Side-chain changes in a minibinder against a DUF3558 domain-containing protein

The target, a DUF3558 domain-containing protein from Mycobacteriales: MTVSRTTFAFVALATGLALGGCGGDKPQPASSQPSTPPAAGSAIDACKLVSADDIAKLLGKPVEGRAIGGSPDAPACTWENRETYESVTLEIGKPGTAANGTLAPPDPGLGDVGTPGPDGMRYLASGMVEFPAGGRANTVQVAVLALMGPDADNAAVDLARKIEPQLPQ

The starting minibinder, 66 residues long: QYERYLRKHFLIKYNELFQIVVENRDSPDFESKLKKVLDDFKSKFGADNSYTIHLEEFFNFLIANA

Predicted starting complex, target first:
Amino acid sequence: MTVSRTTFAFVALATGLALGGCGGDKPQPASSQPSTPPAAGSAIDACKLVSADDIAKLLGKPVEGRAIGGSPDAPACTWENRETYESVTLEIGKPGTAANGTLAPPDPGLGDVGTPGPDGMRYLASGMVEFPAGGRANTVQVAVLALMGPDADNAAVDLARKIEPQLPQ
Amino acid sequence: QYERYLRKHFLIKYNELFQIVVENRDSPDFESKLKKVLDDFKSKFGADNSYTIHLEEFFNFLIANA
């Protein structure tokens, strides 16, 4: 029983293309397949995530959103009634800040105490809710004179629920 | 990171000014309560940032329109 084989493929570079047979282990010039580079994420426009109707209902008139600070991967928007200073503010969290669909424990270094809310959300202050969506920990606040305590909290939760399906998963 | 931390504190203080309006607008200490909110924020974050400037604009609006 002689199984001695000293053959090994030095020739992996040659060419051609062979179908099956002799292993054809030479690299075949594959047509450039669509090896898509990792997609650069589409930029999220936080100002498009709250409807003009919801803003007008909360602020008493139409208000255009203004993109505020932050990095491109964590955009934020504010809508402010300049006559009253009433506002809605939305902050989109960085990718992966809620990767499992859950909020991380509150950060004691921020003085954050957080109170449990519906749907895995967390109240951070009156009318201010943190909510997991799109693998991100996001925040929305409603600061409106006519809505105090639970009413502000409920308005923030209602906005969060409308924003959640709009975030890329 | 620091800006998001600053902004969260700003939003909390912003709403505290509204709460003072709703609860204390007729109180003799109304203006001093508003000023304490602004001064506390200035003390923690300084005066030379856009959030402190905006909070002070809102404070001045409330003083002028109370």

The site spanned target strands and loops, mixing acidic Glu80 and Glu91 with aromatic Tyr85 and nonpolar Met128, Leu145 and Met148. The binder's first helix lay across it, while its third helix met Tyr85. All structures and outcomes described here were predicted by computer, and none was measured. Each trial was compared with the parent sequence, meaning the best design up to that point.

Trial 1 put asparagine in place of His54 and aspartate in place of Glu57, both in the binder's third helix. In two words, the prediction was far worse. His54 had hydrogen-bonded to target Glu80 and rested against Tyr85, whereas asparagine held no steady contact. Position 57 only grazed Tyr85 either way, so losing the histidine seemed the likelier cause.

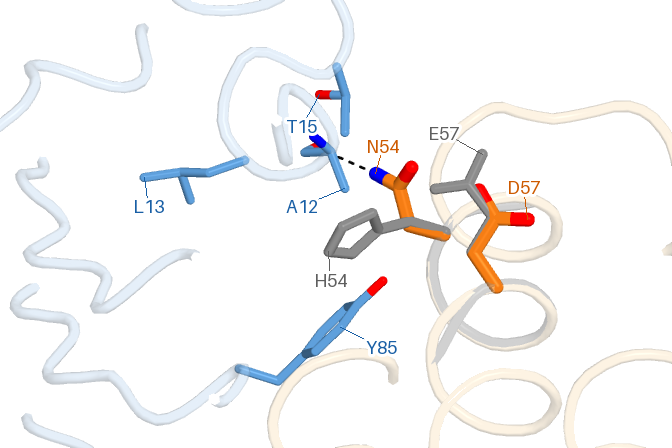
Asparagine in place of His54 and aspartate in place of Glu57, with the old binder overlaid on the new pose, old side chains gray, new ones orange and target Ala12, Leu13, Thr15 and Tyr85 blue. Dashes in these pictures mark polar contacts in a single prediction; some don't hold up in repeat predictions, and the text doesn't count them.

Trial 2 put isoleucine in place of Arg4, asparagine in place of Leu11 and arginine in place of Tyr14 in the binder's first helix. The change hurt predicted binding badly. Leu11 had nestled against target Thr89, Met128 and Gln141, and Tyr14 against Tyr85. Their replacements offered hydrogen bonds instead, probably a poor exchange for that packing.

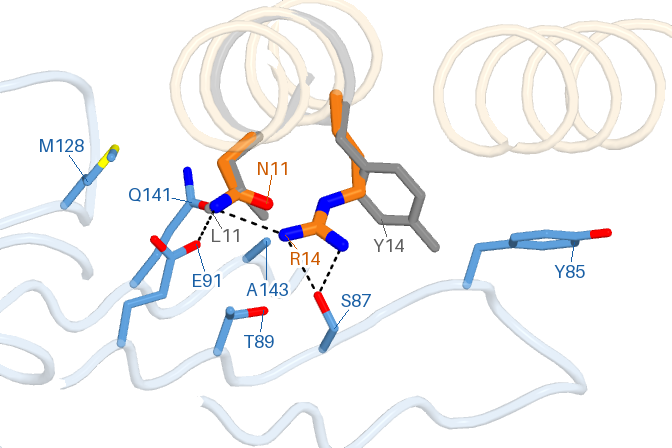
Asparagine in place of Leu11 and arginine in place of Tyr14, near target Tyr85, Ser87, Glu91 and Gln141.

Trial 3 tested phenylalanine in place of Ile12, tyrosine in place of Phe18 and phenylalanine in place of Glu57. Against the parent sequence, this variant was predicted to bind far more weakly. The binder sat differently, with position 18 leaving target Tyr85, Glu86, Ala143 and Leu145 for Met148. The three larger side chains may not have fitted the original arrangement together.

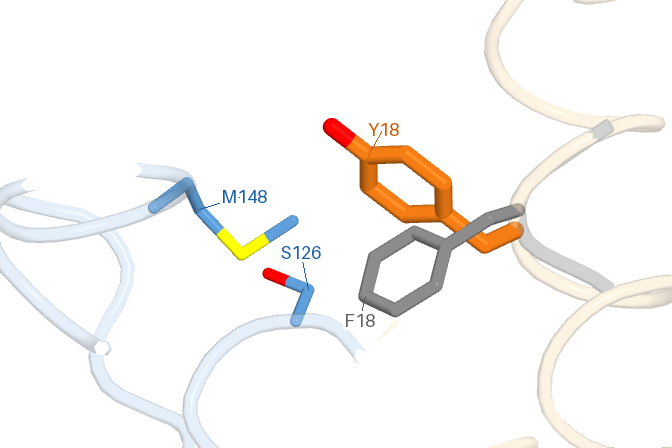
Tyrosine in place of Phe18 near target Ser126 and Met148, with the old binder overlaid on the new pose.

For trial 4, phenylalanine in place of Arg7 and isoleucine in place of Phe18, the computed result was much weaker binding. Arg7 had formed a salt bridge with target Glu91, which phenylalanine could not supply, and isoleucine lacked Phe18's broad ring. The variant could not be placed reliably, leaving its contacts unknown.

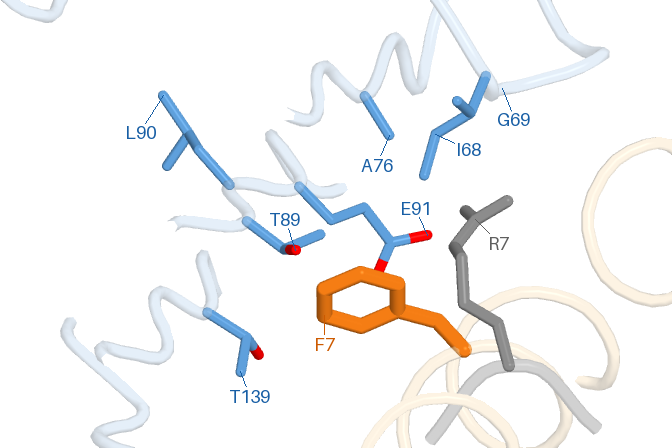
Phenylalanine in place of Arg7, with target Ile68, Thr89 and Glu91.

In trial 5, histidine in place of Glu3 and asparagine in place of Arg7 likely made a far looser binder. Position 3 stayed peripheral. Asn7 hydrogen-bonded to target Glu91 but lost the salt bridge and the contact with Ile68, suggesting that arginine's charge and reach mattered.

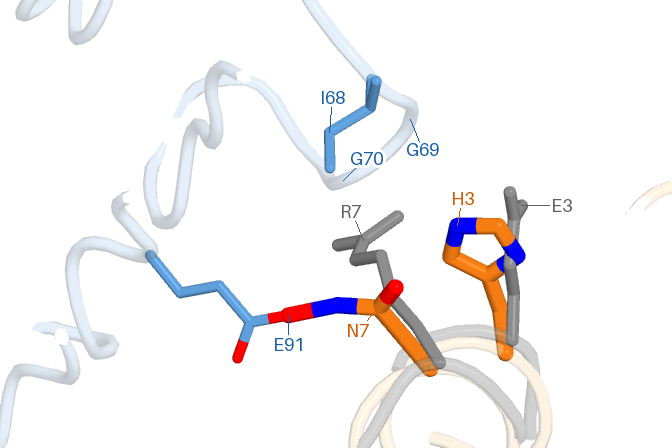
Asparagine in place of Arg7 and histidine in place of Glu3 near target Ile68, Gly69, Gly70 and Glu91, with the old binder overlaid on the new pose.

In trial 6, threonine in place of Tyr5 and isoleucine in place of Phe58 strengthened predicted binding, and both were carried forward. Thr5 gave up contact with target Leu110, while Ile58 still leaned on Tyr85. Elsewhere, binder Tyr14 and Asn15 gained hydrogen bonds to target Ser87 and Gln141, respectively, though Leu11 lost one. Smaller side chains may have let the helices settle, but the contacts gave no clear explanation.

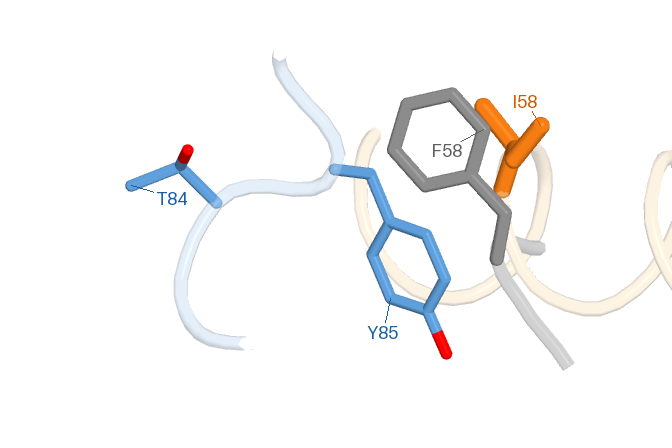
Isoleucine in place of Phe58, beside target Thr84 and Tyr85.

Trial 7 put glutamine in place of Arg7, phenylalanine in place of Lys8 and isoleucine in place of His9. In short, the modelled outcome was far worse. The mutations removed both positive charges paired with target Glu91, plus the histidine that had hydrogen-bonded to the Gly109 backbone. Those losses plausibly explained why no dependable binding arrangement emerged.

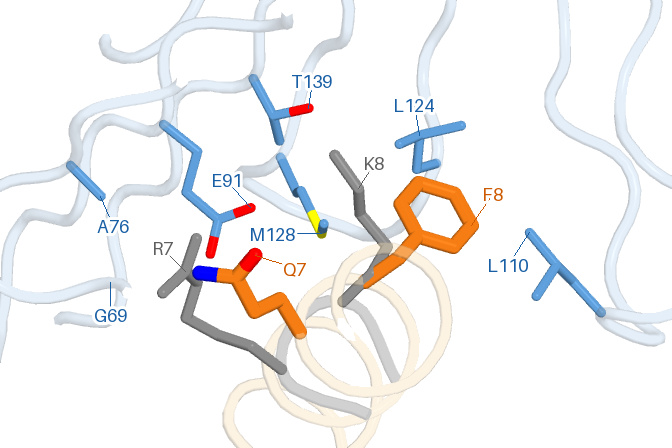
Phenylalanine in place of Lys8 and glutamine in place of Arg7, with target Glu91, Leu110 and Thr139.

Trial 8 put lysine in place of Tyr14. This mutation helped predicted binding and joined the parent sequence. Lysine preserved the hydrogen bonds to target Ser87 and the Tyr85 backbone while adding a salt bridge to Glu80. A flexible, positively charged side chain apparently suited this polar spot better than a ring.

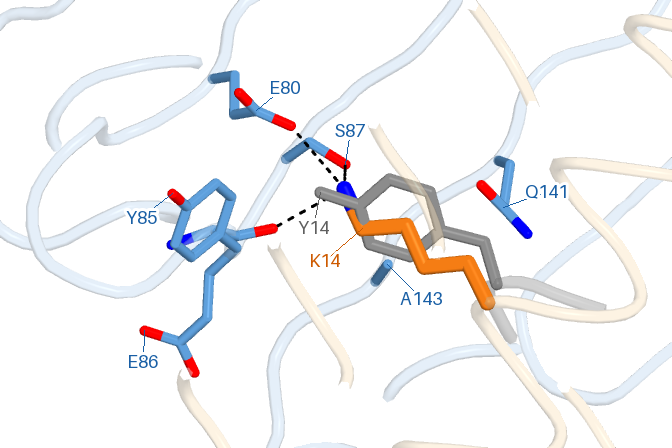
Lysine in place of Tyr14, near target Glu80, Tyr85 and Ser87.

Trial 9 tested phenylalanine in place of Leu11. Variant and parent sequence were predicted to bind about equally, so leucine stayed. The ring kept target Thr89 and Gln141 and exchanged Met128 for Ile68, seemingly an even trade of nonpolar contacts.

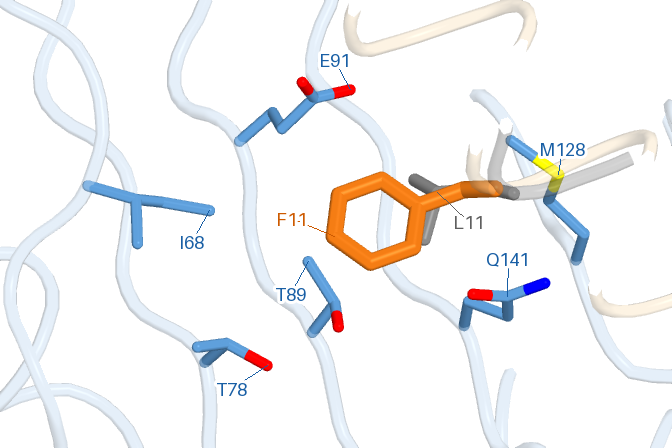
Phenylalanine in place of Leu11, among target Ile68, Thr89, Met128 and Gln141.

For trial 10, serine in place of Tyr2, threonine in place of Leu6 and glutamine in place of Asn15, the computed result was tighter binding, and all three were kept. Positions 2 and 6 had no lasting target contact before or after. Position 15 shifted its packing from target Ala125 to Ala143, staying against Ser126 but losing that hydrogen bond. Binder Arg4 and Thr5 gained hydrogen bonds to the target's Pro75 backbone and Asp107, respectively. The helix's beginning may have seated better, though no single mutation could be credited.

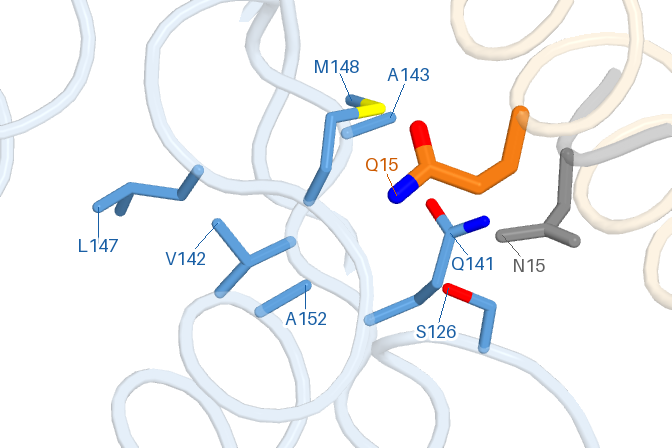
Glutamine in place of Asn15, near target Ser126, Val142 and Ala143.

In trial 11, leucine in place of Ile12 likely made the binder neither tighter nor looser, and was not kept. Leucine retained target Met128 and swapped Ala125 for Leu110 and Leu124. Binder Arg4 and Thr5 lost their new hydrogen bonds, perhaps cancelling any benefit.

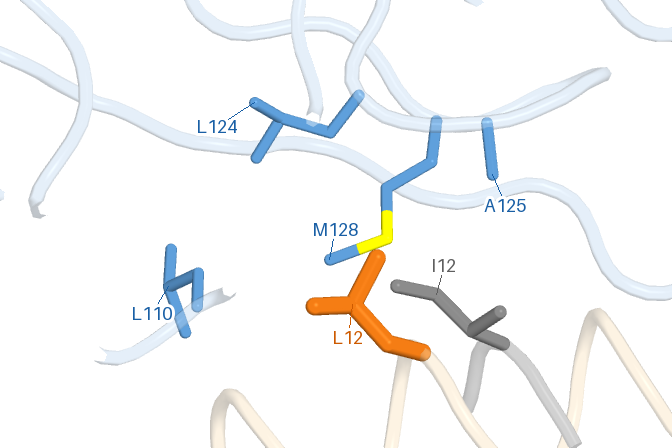
Leucine in place of Ile12, among target Leu110, Leu124, Ala125 and Met128.

In trial 12, tyrosine in place of Leu11 and aspartate in place of Val22 weakened predicted binding. Tyr11 reached target Ile68 but stopped packing against Met128 and Gln141. Asp22 still met target Met148, placing a charge against a nonpolar side chain. Either mutation could have been responsible.

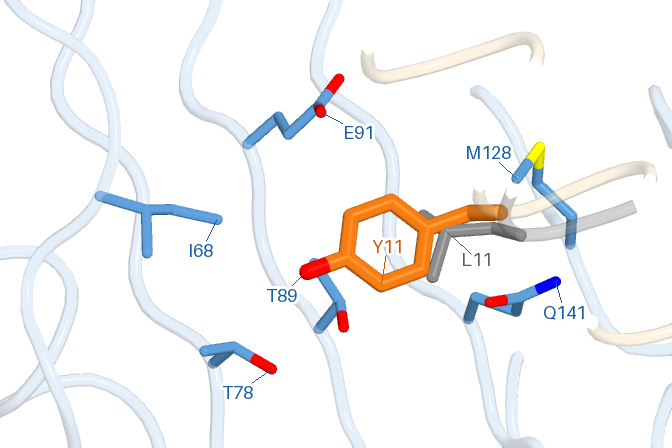
Tyrosine in place of Leu11, among target Ile68, Thr89, Met128 and Gln141.

Trial 13 put glutamine in place of Asn24. In a word, the prediction was neutral, and asparagine remained. Neither amide, late in the first helix, engaged the target steadily.

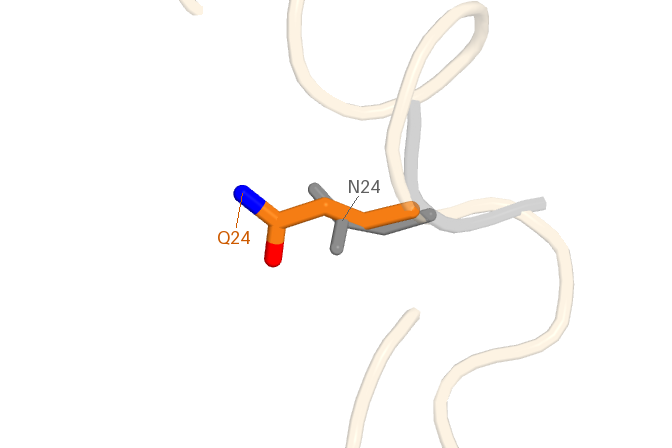
Glutamine in place of Asn24, with no target residue near enough to draw.

Trial 14 put methionine in place of Ile12, tryptophan in place of Gln15 and glutamate in place of Val22. The change hurt modelled binding. Met12 added target Leu110 and Leu124, and Trp15 reached Met148 and the Val142 backbone, but binder Arg4, Lys8 and Val21 lost contacts. As in trial 12, an acid lay against target Met148, a possible liability that was never tested alone.

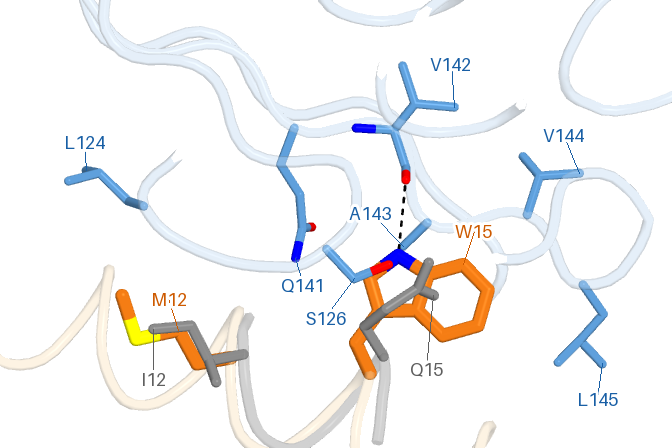
Tryptophan in place of Gln15 and methionine in place of Ile12, near target Leu124, Val142 and Ala143.

Trial 15 tested tyrosine in place of Arg7, arginine in place of Lys8 and methionine in place of Leu11. Compared with the parent sequence, the variant was expected to bind more weakly. Arg8 maintained a salt bridge to target Glu91, and Met11 kept leucine's contacts. Tyr7 hydrogen-bonded to target Thr78 and Thr89 but gave up the other Glu91 salt bridge, making it the leading suspect.

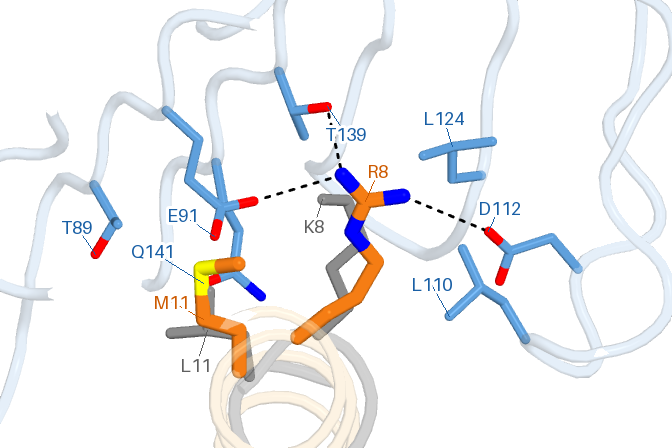
Arginine in place of Lys8 and methionine in place of Leu11, near target Glu91, Thr139 and Gln141.

For trial 16, phenylalanine in place of Val21 and tyrosine in place of His54, computed binding was essentially unaltered, and neither was adopted. Phe21 only brushed target Leu145, where valine had packed. Unlike the earlier asparagine, Tyr54 preserved the hydrogen bond to target Glu80 and the contact with Tyr85.

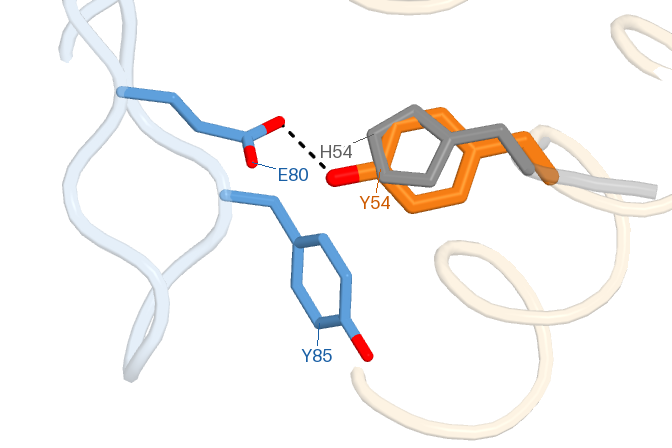
Tyrosine in place of His54, beside target Glu80 and Tyr85.

In trial 17, histidine in place of Phe61 likely left the binder about as tight as the parent sequence, which was retained. Histidine stayed against target Tyr85 and traded packing with Glu83 and Thr84 for a hydrogen bond to the Glu83 backbone.

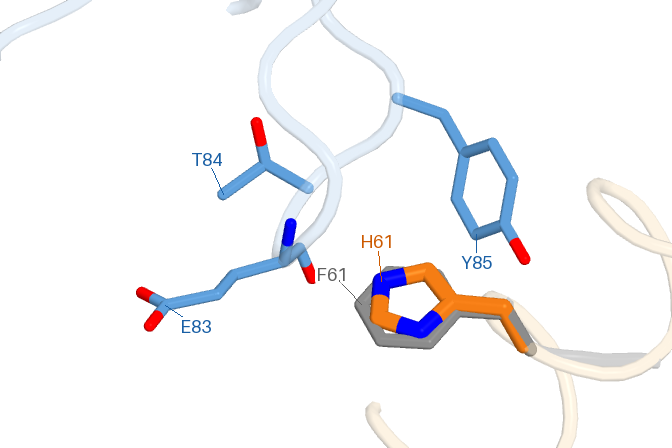
Histidine in place of Phe61, beside target Glu83, Thr84 and Tyr85.

The best design overall came from trial 10 and carried Ser2, Thr5, Thr6, Lys14, Gln15 and Ile58. It ranked far above the start in the predictions, with a confidently modelled interface.

Its sequence: QSERTTRKHFLIKKQELFQIVVENRDSPDFESKLKKVLDDFKSKFGADNSYTIHLEEIFNFLIANA

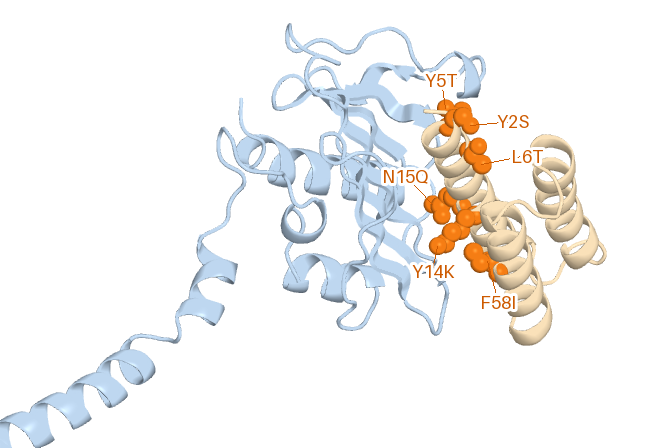
The whole final complex, with the target pale blue, the binder pale orange and side chains differing from the start as orange spheres.

The predictions favored long, positive side chains at binder positions 7 and 8, facing target Glu91, and lysine at 14, facing Glu80. They favored nonpolar residues at 11 and 12 near target Met128, phenylalanine at 18 against Ala143 and Leu145, and valine at 22 against Met148. Around target Tyr85, they supported a hydrogen-bonding ring at binder position 54, isoleucine at 58 and either phenylalanine or histidine at 61. They disfavored variants with an uncharged residue at 7, a small polar one at 11 or 54, a replacement for Phe18 or an acid at 22, although each of those warnings came from mutations made in combination.